# Side-chain swaps in an antibody Fv against an SRPBCC family protein

The target was an SRPBCC family protein from Amycolatopsis, possibly a single domain of it. The site lay mainly across its β-strands, where charged residues mixed with histidines, a tryptophan and small side chains.

Target sequence: MSEFEAGRRMPATAEHVYAVAADAAHLDEWMPEPVAAPPDGRRDRLRLDWGGQGRGGWLHIASGEAGTSHATLHLSVPADQRGGDVPALIRESLDRLAVLSGSPG

Starting Fv: VH: QVQLVQSGAEVKKPGSSVKVSCKASGYTKIIYYINWVRQAPGQGLEWIGQINLNSGNTNYNAKFQGRVTITVDKSTTTAYMELSSLRSEDTAVYFCAGSDDEDVPGLLRYWGQGTTVTVSS VL: DIQMTQSPSSLSASVGDRVTITCKASQDIYEFLAWYQQKPGKAPKFLIYYVDNLKWGVPDRFSGSGSGTDFTLTISSLQPEDFATYFCQQFYKTPLTFGQGTKLEIK

Folding the sequences together gives this model.
């Protein structure tokens, strides 16, 4: 398994970013890849976990200064899989989540 | 995977300077910052400063301001830390540590093996 | 500057014990806290970040908790390879600062 990770400052509270990320209506808008089953949400930790066939990931949001937070996105990819630039995929996903989370509610 | 490899041990006289290198290898495009941290014998960890590998911008611990210069060679992804006017209390192991988070310079995920600098007359 | 104070400074324990190390910040650092393990002659090893995120590959007997100014590292069942010195570190503001370390020794 190859492990890839990136983080990004978010323009909203950790609770708000988590609520947006965990919302089934937004999963396809931000997630780095399609998932077969809904992510497992840990609201008390502001964390989502998911798994695929040999692929999986998690998202965690840490609280920061008022009105801000930090999202960390992790993907596990089988070492023999070919595909695009996984670090870029993660970055693009975090950027989409930031846009979704910065929109007036 | 990212590795940080540092230059070898140095023995220096008081009043001289030392320059330690820290070369990143592997998937280096995810490394945004290099930090320098030292550890005197039997002591804790002390942050010296950091550099943004893309912009070259530095931030130094005030304790070392005026004696430390951190630079980067972008073409080789190598950071350098130069400490001048050496004293016996600068005897320590010097580590470089890398952050892979563009927004969090102080997330010290990757560490070099350390470079022992001994300052003695 | 943000002072980080660890407790205890040293600790003797046996394999299988549950151990707890605390770290206090002199001001609110939110969740910008990391833990490191260091063995003699080696560089610090990154263990935990953002209070409770384990670096991939770190055994799940390690856990972190806390927020704001009070933080805890717990090892639920101590193993022989866990005897080392542990440091907390705040990464909220420069200068980056570390706790003084907790030396965990075999009883």
């Amino acid at each position: 398994m190859s492990e890839f990770e990136a983080g990004r400052r978010m323009p909203a509270t950790a609770e708000h970013v988590y609520a947006v990320a965990a919302d089934a209506a937004h999963l396809d808008e931000w997630m780095p890849e399609p998932v077969a089953a809904p992510p497992d949400g840990r609201r008390d930790r502001l964390r989502l976990d998911w798994g695929g066939q040999g692929r999986g990931g998690w998202l965690h949001i840490a609280s920061g200064e008022a009105g801000t937070s930090h999202a960390t996105l992790h993907l596990s990819v089988p070492a023999d899989q070919r595909g695009g630039d996984v670090p870029a995929l993660i970055r693009e996903s975090l950027d989409r989540l930031a846009v979704l989370s910065g929109s007036p509610g | 995977q990212v590795q940080l490899v540092q230059s070898g041990a140095e023995v220096k006289k008081p009043g001289s300077s030392v320059k330690v290198s820290c070369k990143a290898s592997g998937y280096t495009k995810i490394i945004y910052y290099i930090n320098w941290v030292r550890q005197a014998p039997g002591q804790g960890l002390e942050w010296i400063g950091q550099i943004n590998l893309n912009s070259g911008n530095t931030n130094y611990n005030a304790k070392f301001q005026g004696r430390v210069t951190i630079t980067v060679d972008k073409s080789t992804t190598t950071a350098y830390m130069e400490l001048s006017s050496l004293r016996s209390e600068d005897t320590a192991v010097y580590f470089c540590a890398g952050s892979d988070d563009e927004d969090v310079p102080g997330l010290l995920r990757y560490w070099g093996q350390g470079t022992t600098v001994t300052v003695s007359s | 500057d943000i002072q980080m104070t660890q407790s205890p400074s040293s600790l003797s324990a046996s394999v299988g014990d549950r151990v707890t190390i605390t770290c206090k910040a002199s001001q609110d650092i939110y969740e910008f806290l990391a833990w490191y393990q260091q063995k003699p002659g080696k560089a610090p090893k990154f263990l935990i970040y953002y209070v409770d995120n384990l670096k991939w590959g770190v055994p799940d007997r390690f856990s972190g908790s806390g927020s704001g100014t009070d933080f805890t590292l717990t090892i639920s069942s101590l193993q022989p390879e866990d005897f080392a010195t542990y440091f907390c570190q705040q990464f909220y503001k420069t200068p980056l600062t570390f706790g003084q370390g907790t030396k965990l020794e075999i009883k």

All structures and binding effects here, however plausible, were computed and never measured. HC and LC mark the binder's heavy and light chains, and residues without either label belong to the target. Numbering runs sequentially along each chain. The baseline was the best design so far, initially the starting Fv.

## The heavy-chain loops and their light-chain neighbours

Trial 1 was HC Y27Q/R109E. HC Tyr27 had hydrogen-bonded to Asp85 and rested on Pro87, while HC Arg109 formed a salt bridge with Glu5. Computed binding went down sharply, and no reliable pose emerged. Placing a glutamate near Glu5 plausibly turned attraction into repulsion, though losing the tyrosine may also have mattered.

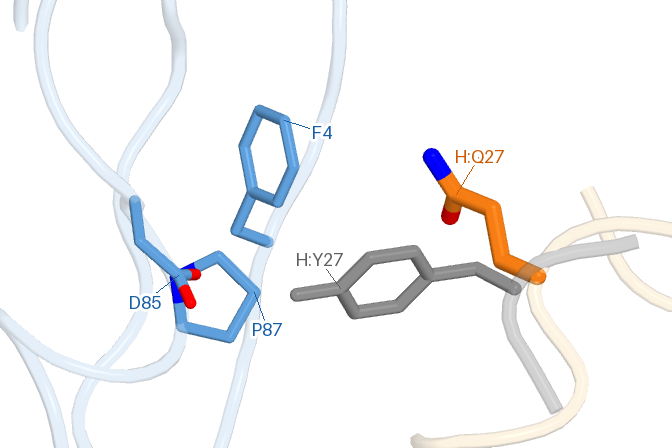
HC Y27Q on the baseline pose near Phe4, Asp85 and Pro87, with the old side chain gray, the new one orange and target residues blue. Throughout, dashed lines are the polar contacts of just the one model drawn; the description keeps to bonds found in a majority of the models.

Trial 2, HC Y27H/D101A, replaced the same tyrosine along with HC Asp101, which lay against Gly7 and hydrogen-bonded to His70. The result was a large predicted loss. The complex could not be modelled with confidence, leaving the blame unassigned.

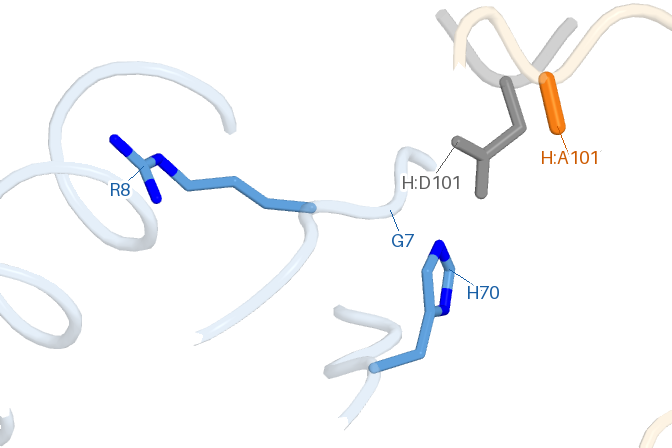
HC D101A beside Gly7, Arg8 and His70.

In trial 3, HC Y32F/D103A, the outgoing tyrosine had only grazed Arg91, whereas the aspartate leaned on Arg9 and hydrogen-bonded to its backbone. The variant ranked lower. Its pose was uncertain, but alanine could not have kept that side-chain hydrogen bond.

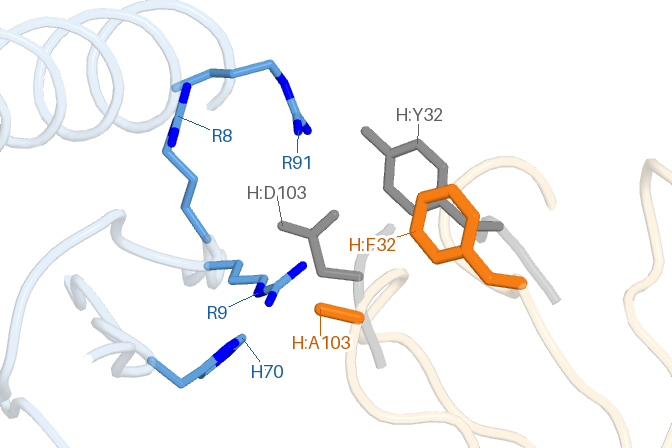
HC Y32F/D103A with Arg8, Arg9, His70 and Arg91.

Trial 4 combined HC D103S with LC Y30H/Y92W. Besides the Arg9 contact, this involved LC Tyr30, lying over Gly64 and Glu65, and LC Tyr92, which touched and hydrogen-bonded to Glu65. It underperformed in silico. The serine merely brushed Arg8, Arg9 and His70, the histidine kept only Gly64, and the tryptophan covered Gly64 and Glu65 without a hydrogen bond. Losing polar anchors in both places was a likely cause.

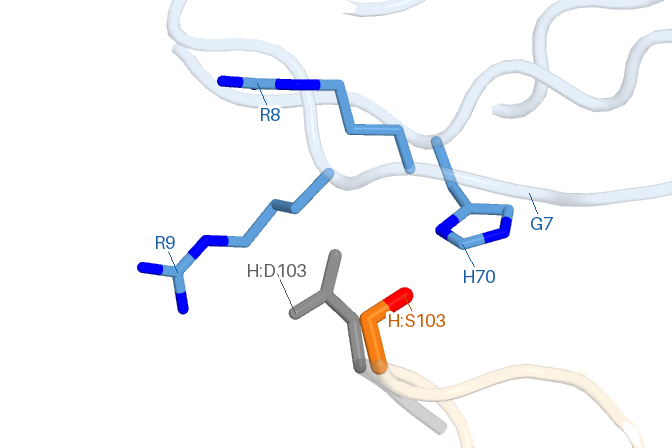
HC D103S near Gly7, Arg8, Arg9 and His70.

## Around Glu5 and His70

Trial 5 paired HC R109L with LC Y30N/Y49L. HC Arg109 had supplied the Glu5 salt bridge, LC Tyr30 covered Gly64 and Glu65, and the framework residue LC Tyr49 lay against Glu5 and hydrogen-bonded to it. Computed binding fell steeply, with no dependable pose. Leucines could offer the Glu5 carboxylate neither charge nor a hydrogen bond, which probably contributed.

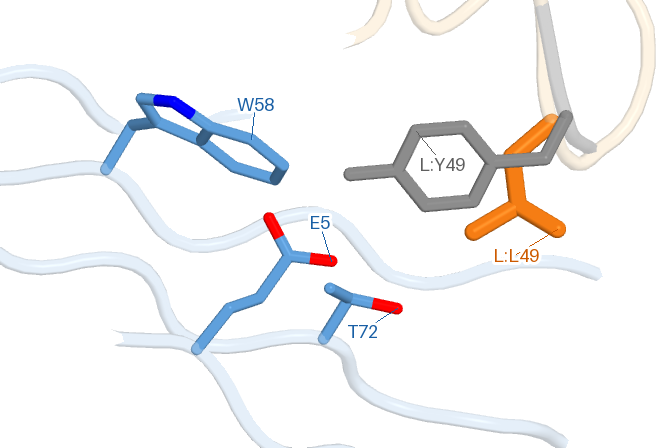
LC Y49L on the baseline pose, with Glu5, Trp58 and Thr72.

Trial 6 tested HC D101N alone, at the aspartate contacting Gly7 and His70. A predicted loss followed. The asparagine hardly reached Gly7, and both its position and LC Tyr50 lost their hydrogen bonds to His70, although LC Phe32 now touched that ring. In this baseline, the carboxylate seemed to organize the polar contacts around His70.

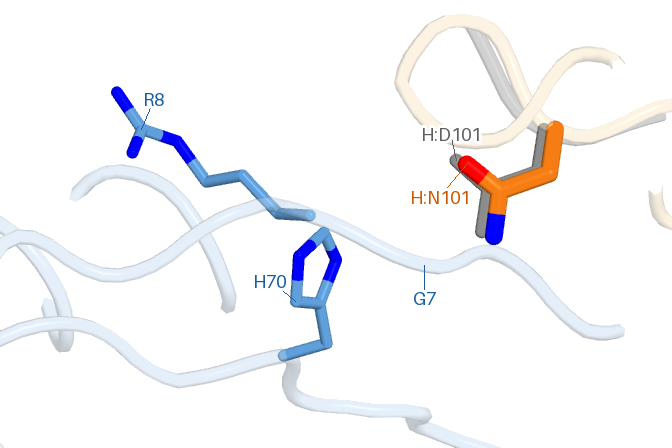
HC D101N next to Gly7, Arg8 and His70.

## CDR-L2 and the heavy-chain contacts

Trial 7 introduced HC K29F/V104M and LC D52F. HC Lys29 had formed a salt bridge with Asp85, HC Val104 skimmed His70, and LC Asp52 sat at the fringe of Arg45 and His60. The variant outperformed the baseline in silico and replaced it. HC Met104 settled against His70 and LC Phe52 against Arg45, while HC Phe29 found no lasting partner. The added nonpolar contact may have outweighed the lost salt bridge and the reduced packing of HC Asp101 on Gly7 and HC Asp103 on Arg9.

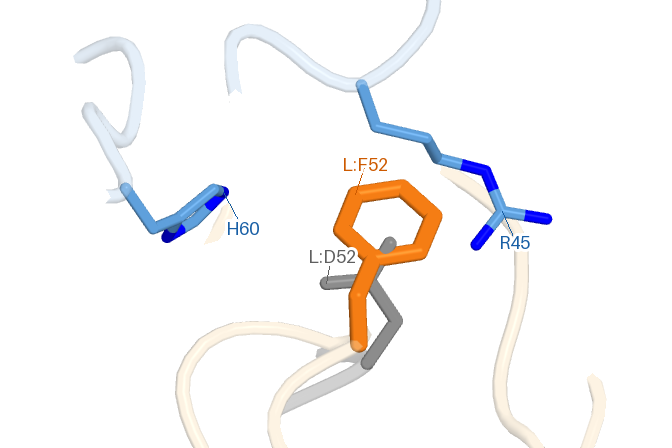
LC D52F beside Arg45 and His60.

Trial 8, LC K55H, changed a lysine with no persistent target contact. Computed binding went up, and the swap was kept. The histidine made no steady contact either. Elsewhere, HC Phe29 reached Pro87, and LC Trp56 packed against His74 but lost its hydrogen bond to Glu3. The effect was presumably indirect, and the contacts did not clearly explain it.

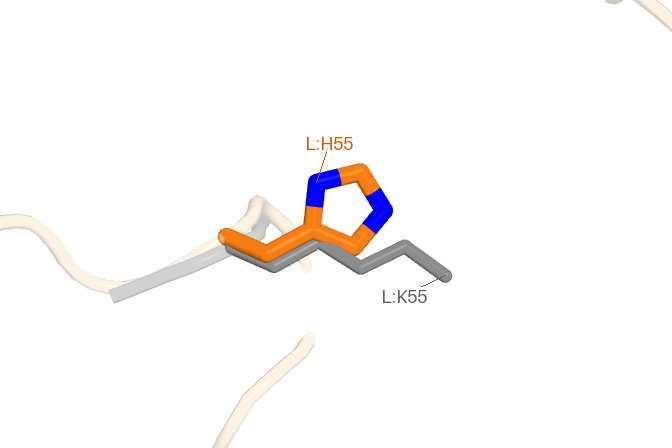
LC K55H, with no target residue close enough to draw.

Trial 9 joined HC M104H to LC N53L. The methionine had rested on His70, while the asparagine hydrogen-bonded to Arg47 and His60 and lay against Trp58 and His60. This pair ranked lower. HC His104 still touched His70, and LC Leu53 contacted Trp58, His60 and Thr72 without hydrogen bonds. LC Phe52 slipped off Arg45, and HC Gln1 gained a hydrogen bond to the Glu3 backbone. A rigid, polar histidine may have fitted less well than methionine, but neither swap was isolated.

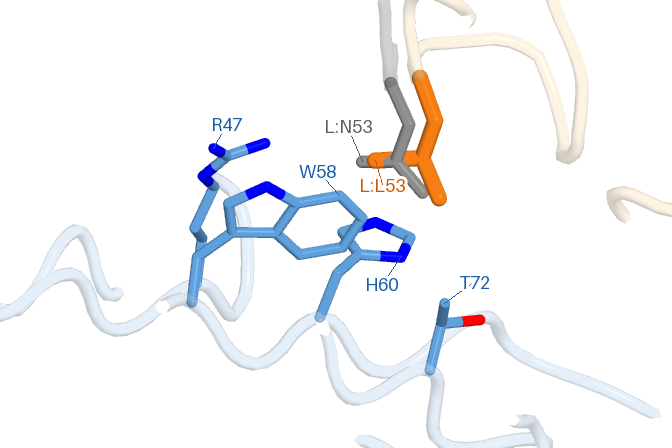
LC N53L among Arg47, Trp58, His60 and Thr72.

Trial 10 was HC F29L/D100Q, replacing the phenylalanine on Pro87 and an aspartate with no steady partner. It gave a predicted gain and became the baseline. The leucine had no stable contact, and the glutamine just reached Glu5. Removing a negative charge near Glu5 might have helped, though such sparse contacts offered little evidence.

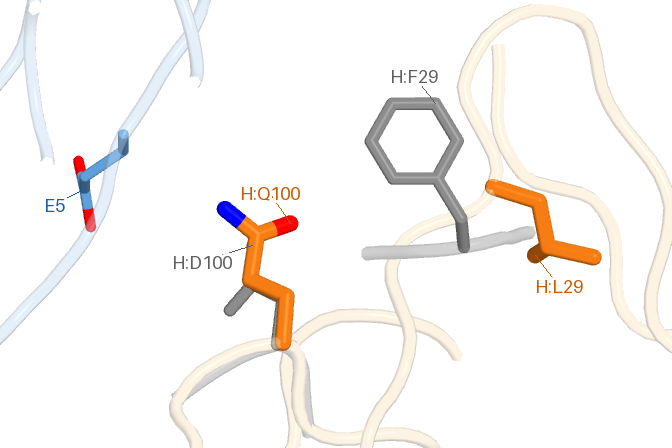
HC F29L/D100Q with Glu5, the earlier binder laid onto the new pose.

## The His70 region and the adjoining strands

Trial 11 tried HC D101T, where the aspartate still hydrogen-bonded to His70. Computed binding was essentially unchanged, so the baseline stayed. The threonine only grazed Gly7, but HC Asp103 took over the His70 hydrogen bond, perhaps compensating.

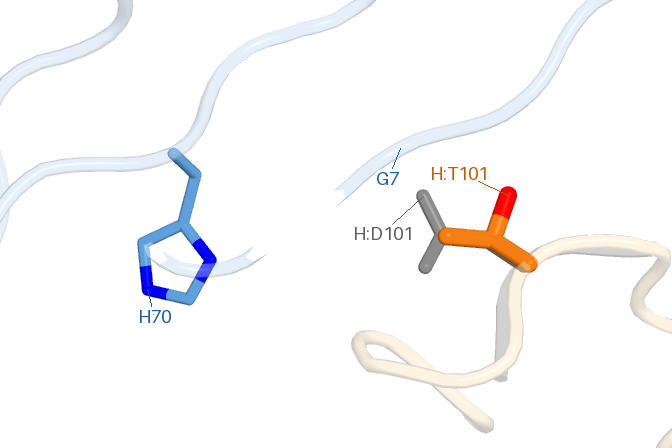
HC D101T near Gly7 and His70.

Trial 12 brought together HC S99P and LC F32Y/H55N. Of the old residues, only LC Phe32 had a steady contact, with Gly64. The variant ranked far lower and yielded no trustworthy pose. Proline could have distorted CDR-H3, the added hydroxyl could have crowded the target, or undoing the histidine from trial 8 could have been costly.

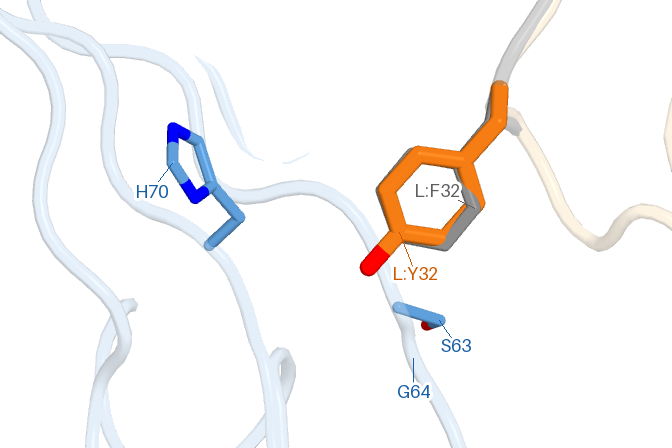
LC F32Y on the baseline pose, with Ser63, Gly64 and His70.

Trial 13 combined HC D101N with LC F52I/N53L. The aspartate had bonded to His70, the phenylalanine lay on Arg45, and the asparagine held its hydrogen bonds to Arg47 and His60 beside Trp58. Computed binding went up, and all three swaps were carried forward. LC Ile52 spanned Arg45 and His60, LC Leu53 covered Trp58 and His60, and LC Tyr50 withdrew from His60. HC Asn101 scarcely touched Gly7. The adjacent aliphatic side chains may have formed a better patch over the target's rings. Both HC D101N and LC N53L had appeared in earlier predicted losses, so context seemed to matter.

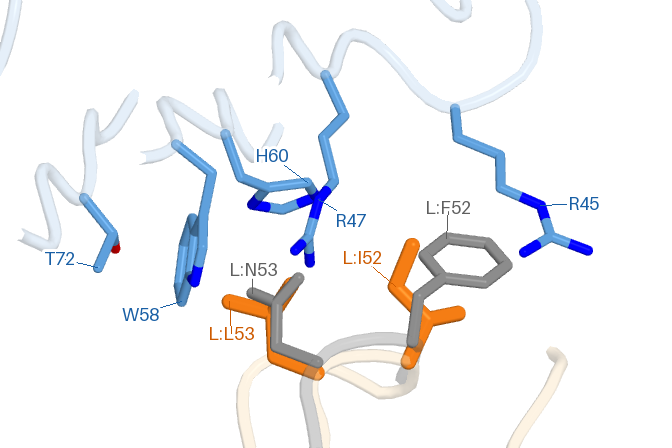
LC F52I/N53L with Arg45, Arg47, Trp58, His60 and Thr72.

Trial 14 made HC D103S and LC Y50W/L53I. HC Asp103 had touched Arg8 and bonded to the Arg9 backbone, LC Tyr50 covered Ala62 and His70, and LC Leu53 covered Trp58 and His60. The design underperformed in silico. Both new LC residues kept those partners, but the serine only skimmed Gly7, Arg8 and Arg9, and HC Met104 left His70. As in trial 4, the missing backbone hydrogen bond was a plausible cause.

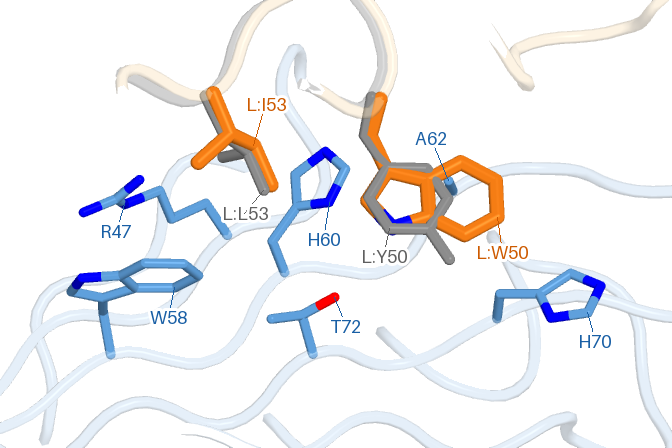
LC Y50W/L53I with Arg47, Trp58, His60, Ala62, His70 and Thr72.

Trial 15, LC Y49F, removed just the hydroxyl that hydrogen-bonded to Glu5. The predicted loss was large. The ring still lay against Glu5 and also touched Thr72, but the hydrogen bond vanished and HC Met104 came off His70. That hydroxyl apparently both satisfied the carboxylate and helped position the interface.

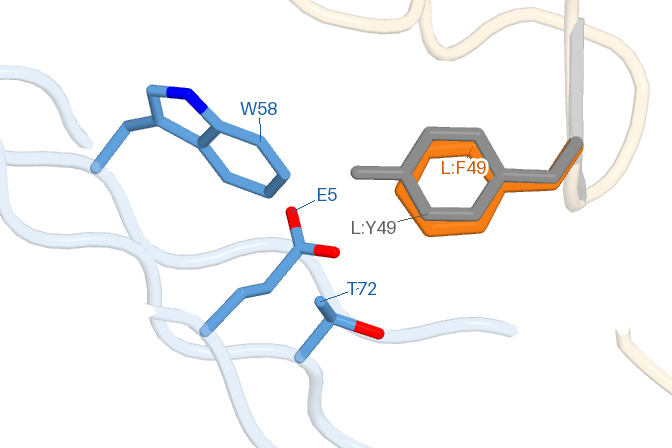
LC Y49F beside Glu5, Trp58 and Thr72.

## What this target wants from a binder

The best design came from trial 13, carrying HC K29L/D100Q/D101N/V104M and LC D52I/N53L/K55H. It ranked far higher than the start, with a confidently predicted interface.

Final Fv: VH: QVQLVQSGAEVKKPGSSVKVSCKASGYTLIIYYINWVRQAPGQGLEWIGQINLNSGNTNYNAKFQGRVTITVDKSTTTAYMELSSLRSEDTAVYFCAGSQNEDMPGLLRYWGQGTTVTVSS VL: DIQMTQSPSSLSASVGDRVTITCKASQDIYEFLAWYQQKPGKAPKFLIYYVILLHWGVPDRFSGSGSGTDFTLTISSLQPEDFATYFCQQFYKTPLTFGQGTKLEIK

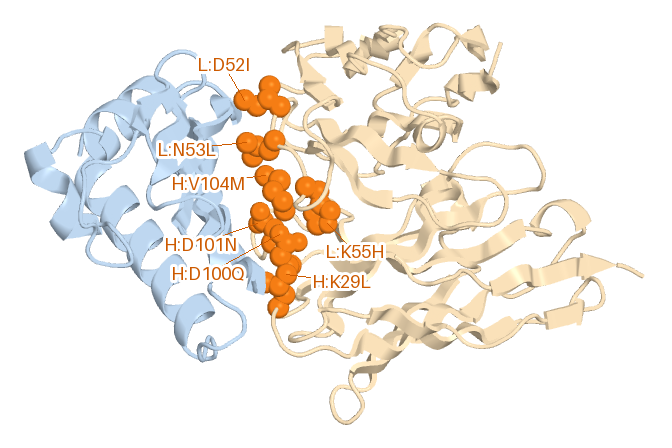
The final complex, with the target pale blue, the binder pale orange and side chains differing from the start as orange spheres.

The predictions favored polar partners for Glu5: the LC Tyr49 hydroxyl and, on less direct evidence, the charge of HC Arg109. They also favored HC Asp103 at the Arg9 backbone. Nonpolar side chains suited the neighbouring surface, with HC Met104 on His70 and LC Ile52 and Leu53 across Arg45, Trp58 and His60, although these arrived in combinations.

LC aromatics completed the modelled interface: Tyr30, Phe32 and Tyr92 around Gly64 and Glu65, Tyr50 over Ala62 and His70, and Trp56 against Glu3 and His74. HC Thr28 and Leu29 rested on Phe4, and HC Tyr32 hydrogen-bonded to Arg91. Histidine was preferred to lysine at LC 55 despite lacking direct contact, while the preference at HC 101 depended on context.

The predictions argued against stripping hydrogen-bond donors from Glu5, placing negative charge beside it, or shortening HC Asp103.